The target was a protein of the polyketide cyclase/dehydrase family.

Target sequence: MKEIYTEIEINAPAGAVWSMLTDFDRFPQWNPFMKRFSGNLQEGAKLEIFINPPNSRGMTIKPEILEYEPGKKLRWLGVLGVRRLFDGEHSWTTEEINEDKTLFIQKEVFTGLLVPLGSGLLKNTATGFEMMNQALKEETEKEQ

Its site was a largely hydrophobic surface of loops, strands and a short stretch of helix, faced by a three-helix minibinder of 79 residues. All structures and binding effects described here were computed, not measured.

Starting binder sequence: SKDEKEKRRLQRKIKDAMIDLNHAEPDKAKAKYARKFLKYAKKLKKFKLNDEEKEFMSKVEPALPILKKFVKKYDKENQ

In silico complex, binder last:
């Protein structure tokens, strides 16, 4: 098991952050990591995400939503290749700090029998999270 | 040595097959890269392995039954 945990403070209300985060049609314009994102936000529904971390090929994944709390949390399970070999459980969480500040948390837990061989993928994913977090902050604050 | 060079090559090929498997979308492509992973793992197992190489193989071994099942299921359903 390996975990990537990132967080960033955004100087915007939680609703504004969540609105930017879930305006998927705009992802190609600002999101350097998830360049396309679509799907029905409902537990059990499938998403379609094109992930393109730096220094890596992009890939399309079709993960299943595990948890959806409107305005607060979205969590999904992505299978890379064959189930149980390399699985990623990814989450977005927004937490209100005050009416003008939000904590955005982006986390992924990797499990599977091949995870010990996948250090390069994990490194590139962590870089991608940090780039996305910063871009989300900049884009959201620009519109406030 | 020739054996040491071949063992390094096989370790690299196993990692490459894992990467390609992770990017594969259609089951045909997944089966292709699963077979490559299995082939190179089988070849590497035939060598006498030092401690580092044994540790590498310990990370590979748990995946082999799953990949074998996947390829067998795919072949049955598509042959």
């Amino acid at each position: 098991m390996k975990e990537i945990y990132t967080e960033i403070e955004i100087n915007a209300p939680a609703g504004a952050v969540w609105s930017m985060l879930t305006d998927f049609d705009r992802f190609p314009q600002w999101n350097p990591f998830m360049k396309r994102f679509s799907g029905n936000l409902q537990e059990g529904a499938k998403l379609e995400i094109f992930i393109n971390p730096p220094n890596s090929r992009g890939m399309t994944i079709k993960p299943e939503i595990l948890e959806y709390e409107p305005g607060k949390k979205l969590r999904w399970l992505g299978v890379l290749g064959v189930r149980r070999l390399f699985d990623g459980e990814h989450s977005w969480t927004t937490e209100e700090i005050n009416e003008d500040k939000t904590l955005f948390i982006q986390k992924e837990v990797f499990t599977g029998l091949l995870v010990p061989l996948g250090s390069g993928l994990l490194k590139n994913t962590a870089t991608g999270f940090e780039m996305m977090n910063q871009a989300l902050k900049e884009e959201t604050e620009k519109e406030q | 040595s020739k054996d040491e060079k071949e063992k390094r090559r096989l370790q690299r090929k196993i990692k490459d097959a894992m990467i390609d498997l992770n990017h594969a979308e259609p089951d045909k492509a997944k089966a292709k890269y699963a077979r490559k992973f299995l082939k190179y793992a089988k070849k590497l197992k035939k060598f006498k392995l030092n401690d580092e190489e044994k540790e590498f193989m310990s990370k590979v071994e748990p995946a082999l039954p799953i990949l074998k099942k996947f390829v067998k299921k795919y072949d049955k359903e598509n042959q």

On the binder's first helix, M18 initially lay against target L114 and L117, N22 against target L80, and H23 against target R57 and M59. On the second, K30 met target G81 and F37 met target L114. The third helix set F56, K59, P62 and A63 along the target's L113–L117 stretch, while I66 reached target L85 and L113, L67 target L85, and F70 target V82.

## Round 1: K30T/V60M

For the K30T/V60M variant, predicted binding was worse than for the starting design. Binder K30 had rested on target G81, and V60 had only grazed target L117. The variant could not be placed reliably on the target, so neither the shorter threonine nor the longer methionine could be singled out. The starting sequence remained the working design.

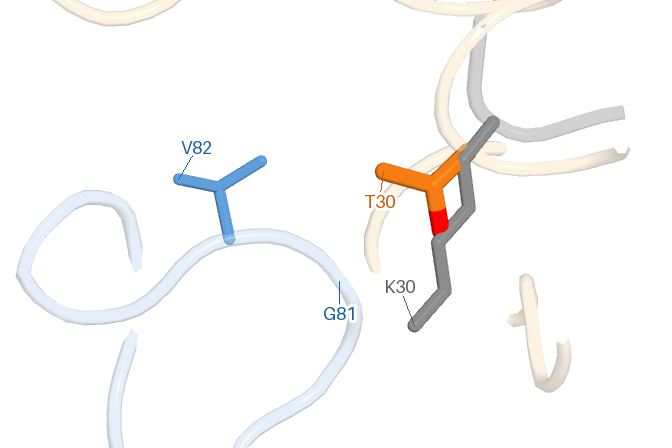
Binder edit K30T beside target G81 and V82, with the old side chain gray, the new one orange and target residues blue. These views use one predicted model apiece and draw its polar contacts as dashes; the text follows the consensus of the predictions, so the two can differ.

## Round 2: L21F/A63R

With L21F/A63R, binding was expected to decrease relative to the working design. Binder L21, on the first helix, had brushed target G81, V82 and L85, while A63 sat against target L114. No dependable bound structure emerged, though a long, charged arginine seemed a poor match for a spot where alanine met leucine. Both edits were dropped.

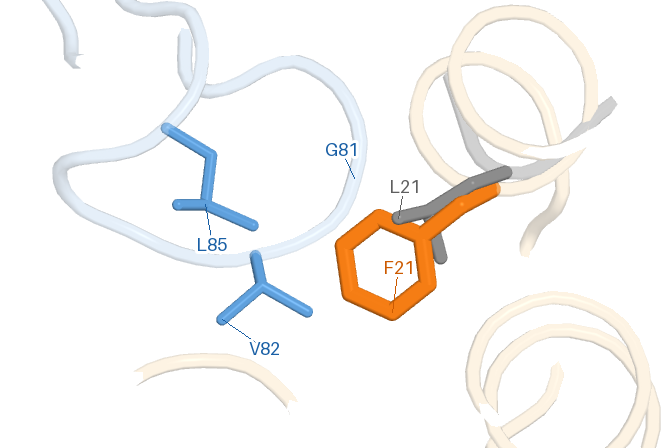
Binder edit L21F near target G81, V82 and L85, with the variant overlaid on the earlier design's pose.

## Round 3: D20N/K59Y

Put simply, D20N/K59Y was predicted to make the binder stick more tightly. Binder D20 had lacked a steady partner, whereas N20 lightly touched target R57. Y59 kept the lysine's contacts with target P116 and L117, and binder N22 gained a hydrogen bond to the backbone of target L80. An aromatic ring plausibly suited the proline and leucine better than lysine did, but either edit could have supplied the gain. Both were carried forward.

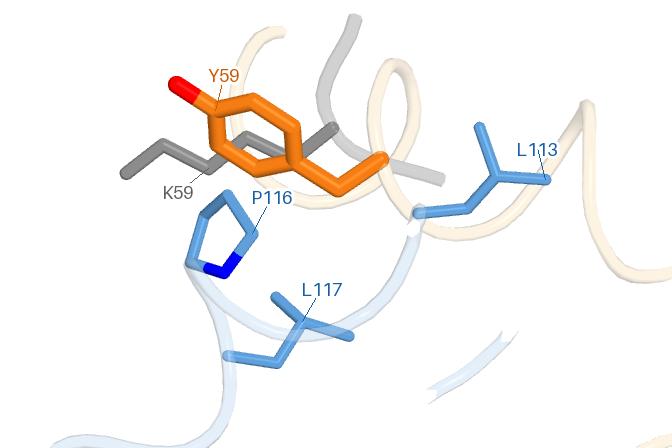
Binder edit K59Y beside target L113, P116 and L117.

## Round 4: K30P/K68E

All told, the K30P/K68E variant was computed to bind more strongly. Binder K30 by then only skimmed target G81, and proline made no lasting contact. Position 68, on the third helix, had no steady target partner as lysine or glutamate. The contacts did not explain the gain, and both edits joined the working design.

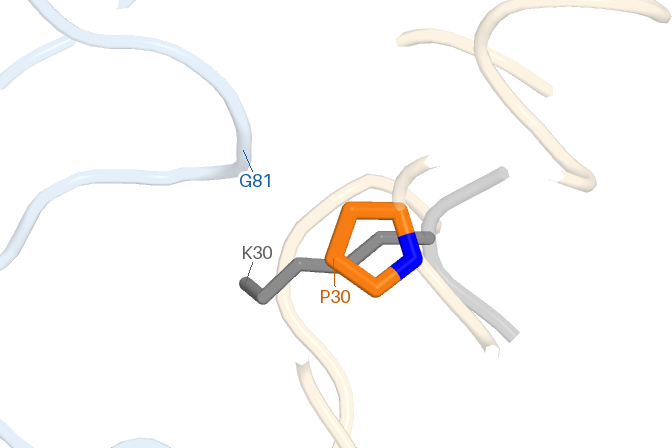
Binder edit K30P beside target G81.

## Round 5: P62K/I66F

The binder bearing P62K/I66F was predicted to stick worse than the working design. Binder P62 had nestled against target L113, which lysine hardly reached. F66 kept the isoleucine's contact with target L85 and also met L113. Losing the proline's compact fit may have outweighed anything the ring added. Neither edit was kept.

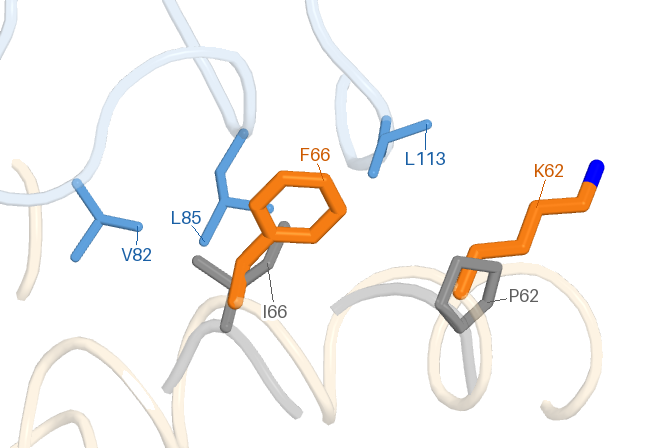
Binder edits I66F and P62K beside target V82, L85 and L113.

## Round 6: I19V/L67G

Against the target, I19V/L67G performed far worse in prediction than the working design and was discarded. Binder I19 had no regular target contact, but L67 had leaned on target L85. The variant's placement was uncertain. Glycine removes the side chain and tends to destabilize helices, which made L67G the likelier cause.

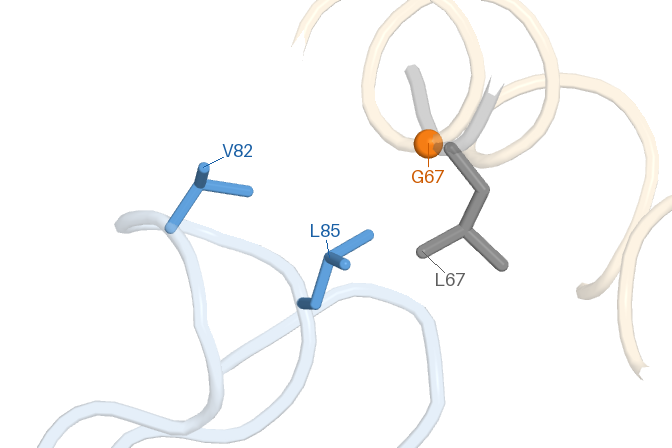
Binder edit L67G beside target V82 and L85.

## Round 7: L21F/Y59E

For L21F/Y59E, modelled binding was far worse, and the pair was dropped. Binder L21 had made slight contact with target G81, while Y59 covered target P116 and L117. No trustworthy complex was obtained. A carboxylate may have been ill suited to that nonpolar patch, although L21F had also been part of the loss in round 2.

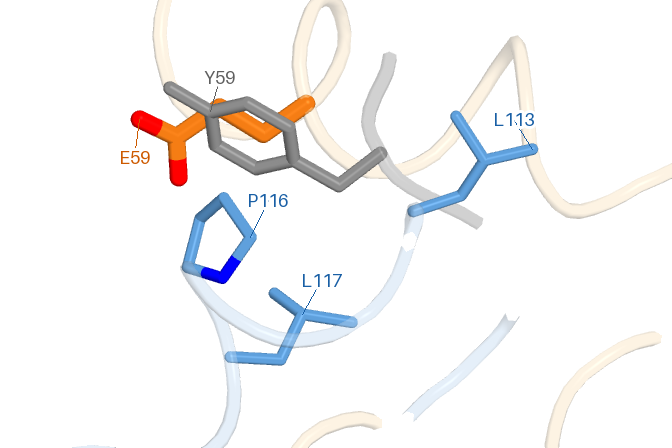
Binder edit Y59E beside target L113, P116 and L117.

## Round 8: M18E/H23A

With M18E/H23A, binding was expected to fall sharply, so the working design stood. Binder M18 had been tucked among target F86, L114 and L117, while H23 only grazed target R57 and M59. The new contacts could not be established. Burying a charge among hydrophobic residues is costly, which pointed toward M18E without clearing H23A.

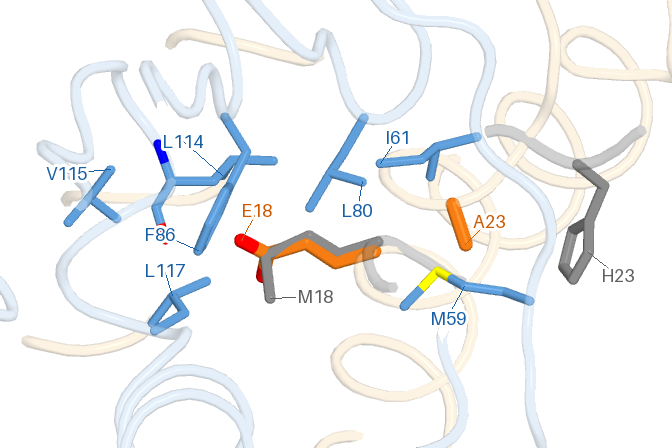
Binder edits M18E and H23A near target M59, F86, L114 and L117, overlaid on the earlier pose.

## Round 9: N22Q/A63Y

N22Q/A63Y was predicted to make the binder stick much less tightly and was not retained. In the working design, N22 lay against target L80 and hydrogen-bonded to the backbone of target V79, while A63 met target L114. Both edits enlarged side chains already in contact, so crowding was plausible, but there was no reliable structure to confirm it.

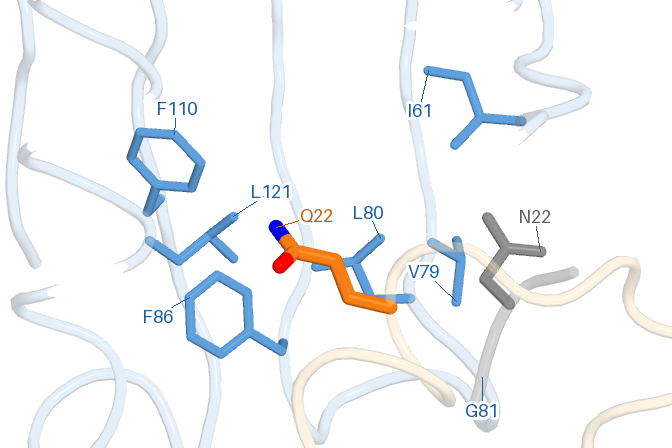
Binder edit N22Q near target V79, L80 and F86, overlaid on the earlier pose.

## Round 10: K15M/L21Y

Overall, K15M/L21Y was computed to bind far more weakly and was set aside. Both first-helix positions had made only glancing contacts, K15 with target L117 and L21 with target G81. The variant found no convincing placement. Every aromatic tried at position 21 accompanied a loss, suggesting limited room, though none was tested alone.

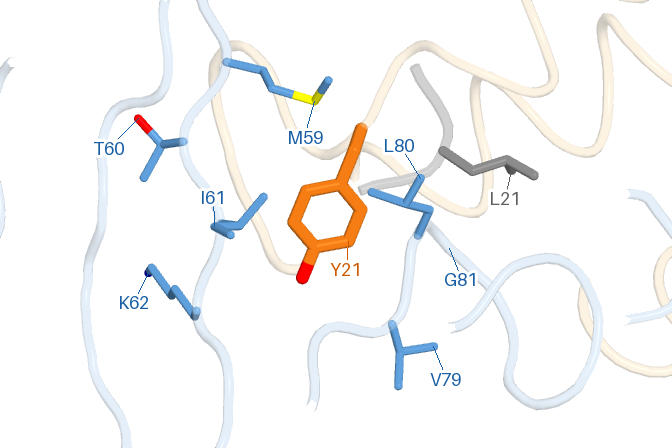
Binder edit L21Y near target M59, I61, L80 and G81, overlaid on the earlier pose.

## Round 11: H23M/Y59N

The binder bearing H23M/Y59N was expected to stick worse than the working design. M23 traded the histidine's light contacts with target R57 and M59 for closer contact with M59 alone. N59 still met target P116 and L117, and binder L21 newly reached target L80. The loss was not obvious from these contacts, but asparagine offered less nonpolar surface than tyrosine. Neither edit was adopted.

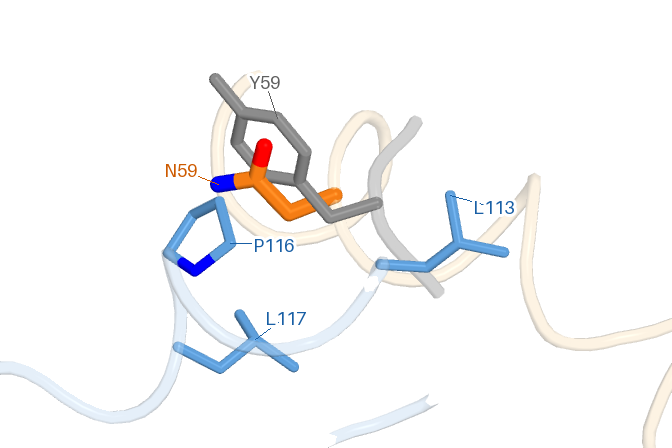
Binder edit Y59N beside target L113, P116 and L117.

## Round 12: P26E/Y59Q

Against the target, P26E/Y59Q was predicted to perform far worse than the working design and was dropped. Binder position 26, in the loop after the first helix, had no stable target contact before or after. Q59 stayed against target P116 and L117. As in round 11, a polar amide may have been a poor substitute for the ring, though the loop edit could also have mattered.

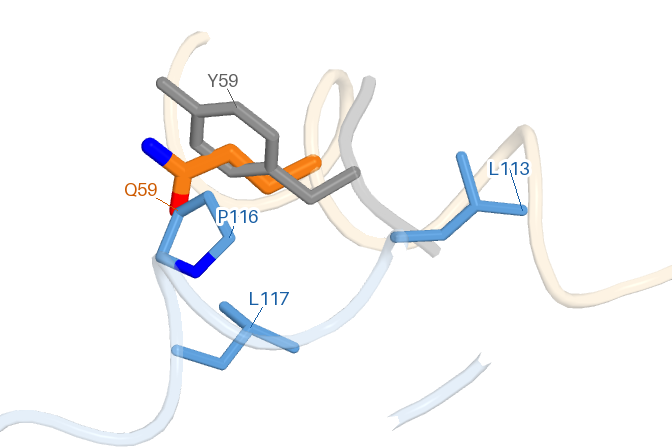
Binder edit Y59Q beside target L113, P116 and L117.

## Round 13: M18K/L67M

For M18K/L67M, computed binding was far worse, leaving the working design unchanged. Binder M18 had engaged target F86, L114 and L117, and L67 had engaged target L85. The variant's bound arrangement was unresolved. Charges of both signs at position 18 had now accompanied large losses, consistent with a need for a hydrophobic residue there.

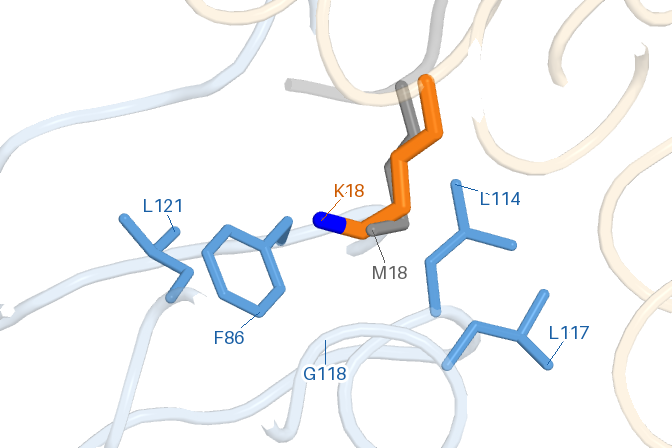
Binder edit M18K beside target F86, L114 and L117.

## Round 14: N22Q/A63L

With N22Q/A63L, binding was expected to drop steeply, and the edits were discarded. Without a credible complex, it was unclear what became of the contacts of binder N22 with target V79 and L80, or of A63 with target L114. Arginine, tyrosine and leucine at position 63 all appeared in losing variants, hinting at tight space. However, N22Q alone could have explained both this result and round 9.

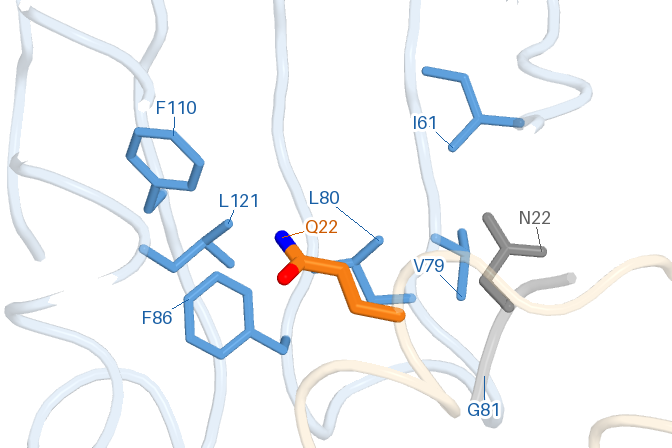
Binder edit N22Q near target V79, L80, G81 and F86, overlaid on the earlier pose.

## Round 15: M18I/P62W

In short, M18I/P62W was predicted to loosen binding greatly and was not kept. Binder M18 had fitted against target F86, L114 and L117, and P62 against target L113. The variant could not be positioned with confidence. Branched isoleucine may have lacked methionine's flexible reach, or tryptophan may have been too bulky for the proline's place.

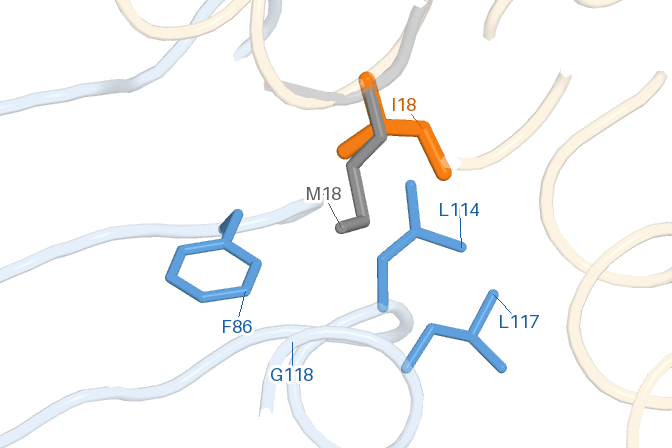
Binder edit M18I near target F86, L114 and L117, overlaid on the earlier pose.

## Round 16: Y59F/L67Q

All told, Y59F/L67Q was modelled as binding far more weakly and was dropped. Binder Y59 had rested on target P116 and L117, and L67 on target L85, but their replacements could not be reliably located. Since phenylalanine preserved the ring, polar glutamine facing a leucine seemed the likelier problem, although the missing tyrosine hydroxyl could not be excluded.

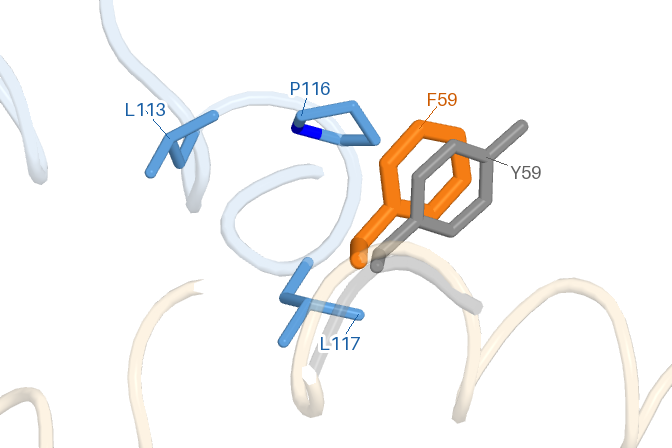
Binder edit Y59F beside target L113, P116 and L117.

## Round 17: P26S/P30K

The binder bearing P26S/P30K was predicted to stick far better than the working design. Neither proline had steadily touched the target, nor did S26. The restored K30 lay against target G81 and hydrogen-bonded to its backbone, which glycine leaves accessible. Binder N20 also gained a hydrogen bond to target R57, and N22 a contact with target F86. Removing the prolines may have let the loop and second helix settle differently, but the two edits' contributions were not separated. Both were carried forward.

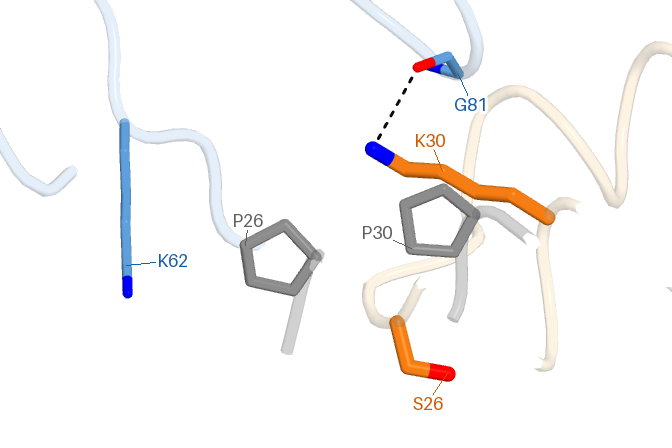
Binder edits P30K and P26S with target K62 and G81.

## Round 18: F37Y/F70Y

Against the target, F37Y/F70Y performed far worse in prediction than the working design and was rejected. Like the phenylalanines before them, binder Y37 met target L114 and Y70 met target V82. The unchanged partners did not explain the loss, though a hydroxyl may have been costly to bury in either nonpolar setting.

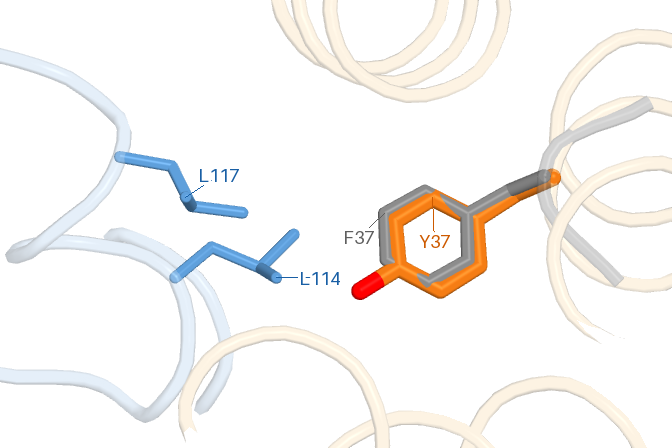
Binder edit F37Y beside target L114 and L117.

## The final design

The best design came from round 17 and was predicted to bind far better than the start. It carried D20N/P26S/K59Y/K68E, with position 30 back at its original lysine.

Final binder sequence: SKDEKEKRRLQRKIKDAMINLNHAESDKAKAKYARKFLKYAKKLKKFKLNDEEKEFMSYVEPALPILEKFVKKYDKENQ

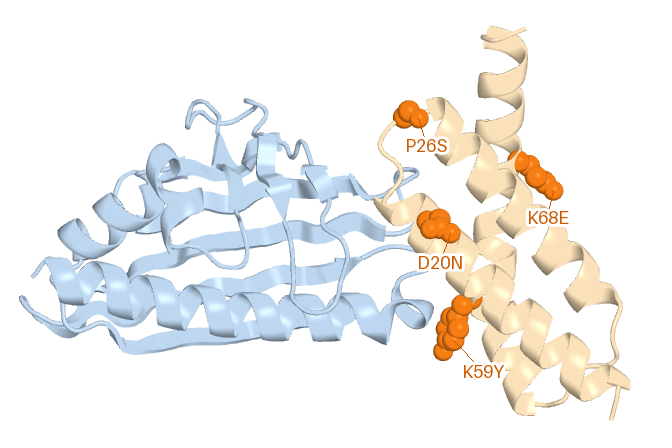
The final complex, with the target pale blue, the binder pale orange and side chains that differ from the start as orange spheres.

## What the predictions favored

Because edits came in pairs, preferences at single positions remained inferences. The predictions favored a mostly hydrophobic binder face, with flexible M18 among target F86, L114 and L117, tyrosine at 59 over target P116 and L117, and leucine at 67 against target V82 and L85. Compact P62 and A63 suited target L113 and L114, and phenylalanines at 37 and 70 were preferred to a pair of tyrosines. Binder H23, F56 and I66 filled out the interface.

Around that face, the favored design used N20 to hydrogen-bond to target R57 and K30 to reach the backbone of target G81, with the short N22 against target L80 and F86. On the binder, the predictions argued against charge at 18, aromatics at 21, a longer amide at 22, acidic or amide side chains at 59, bulk at 62 or 63, and glycine or a polar residue at 67.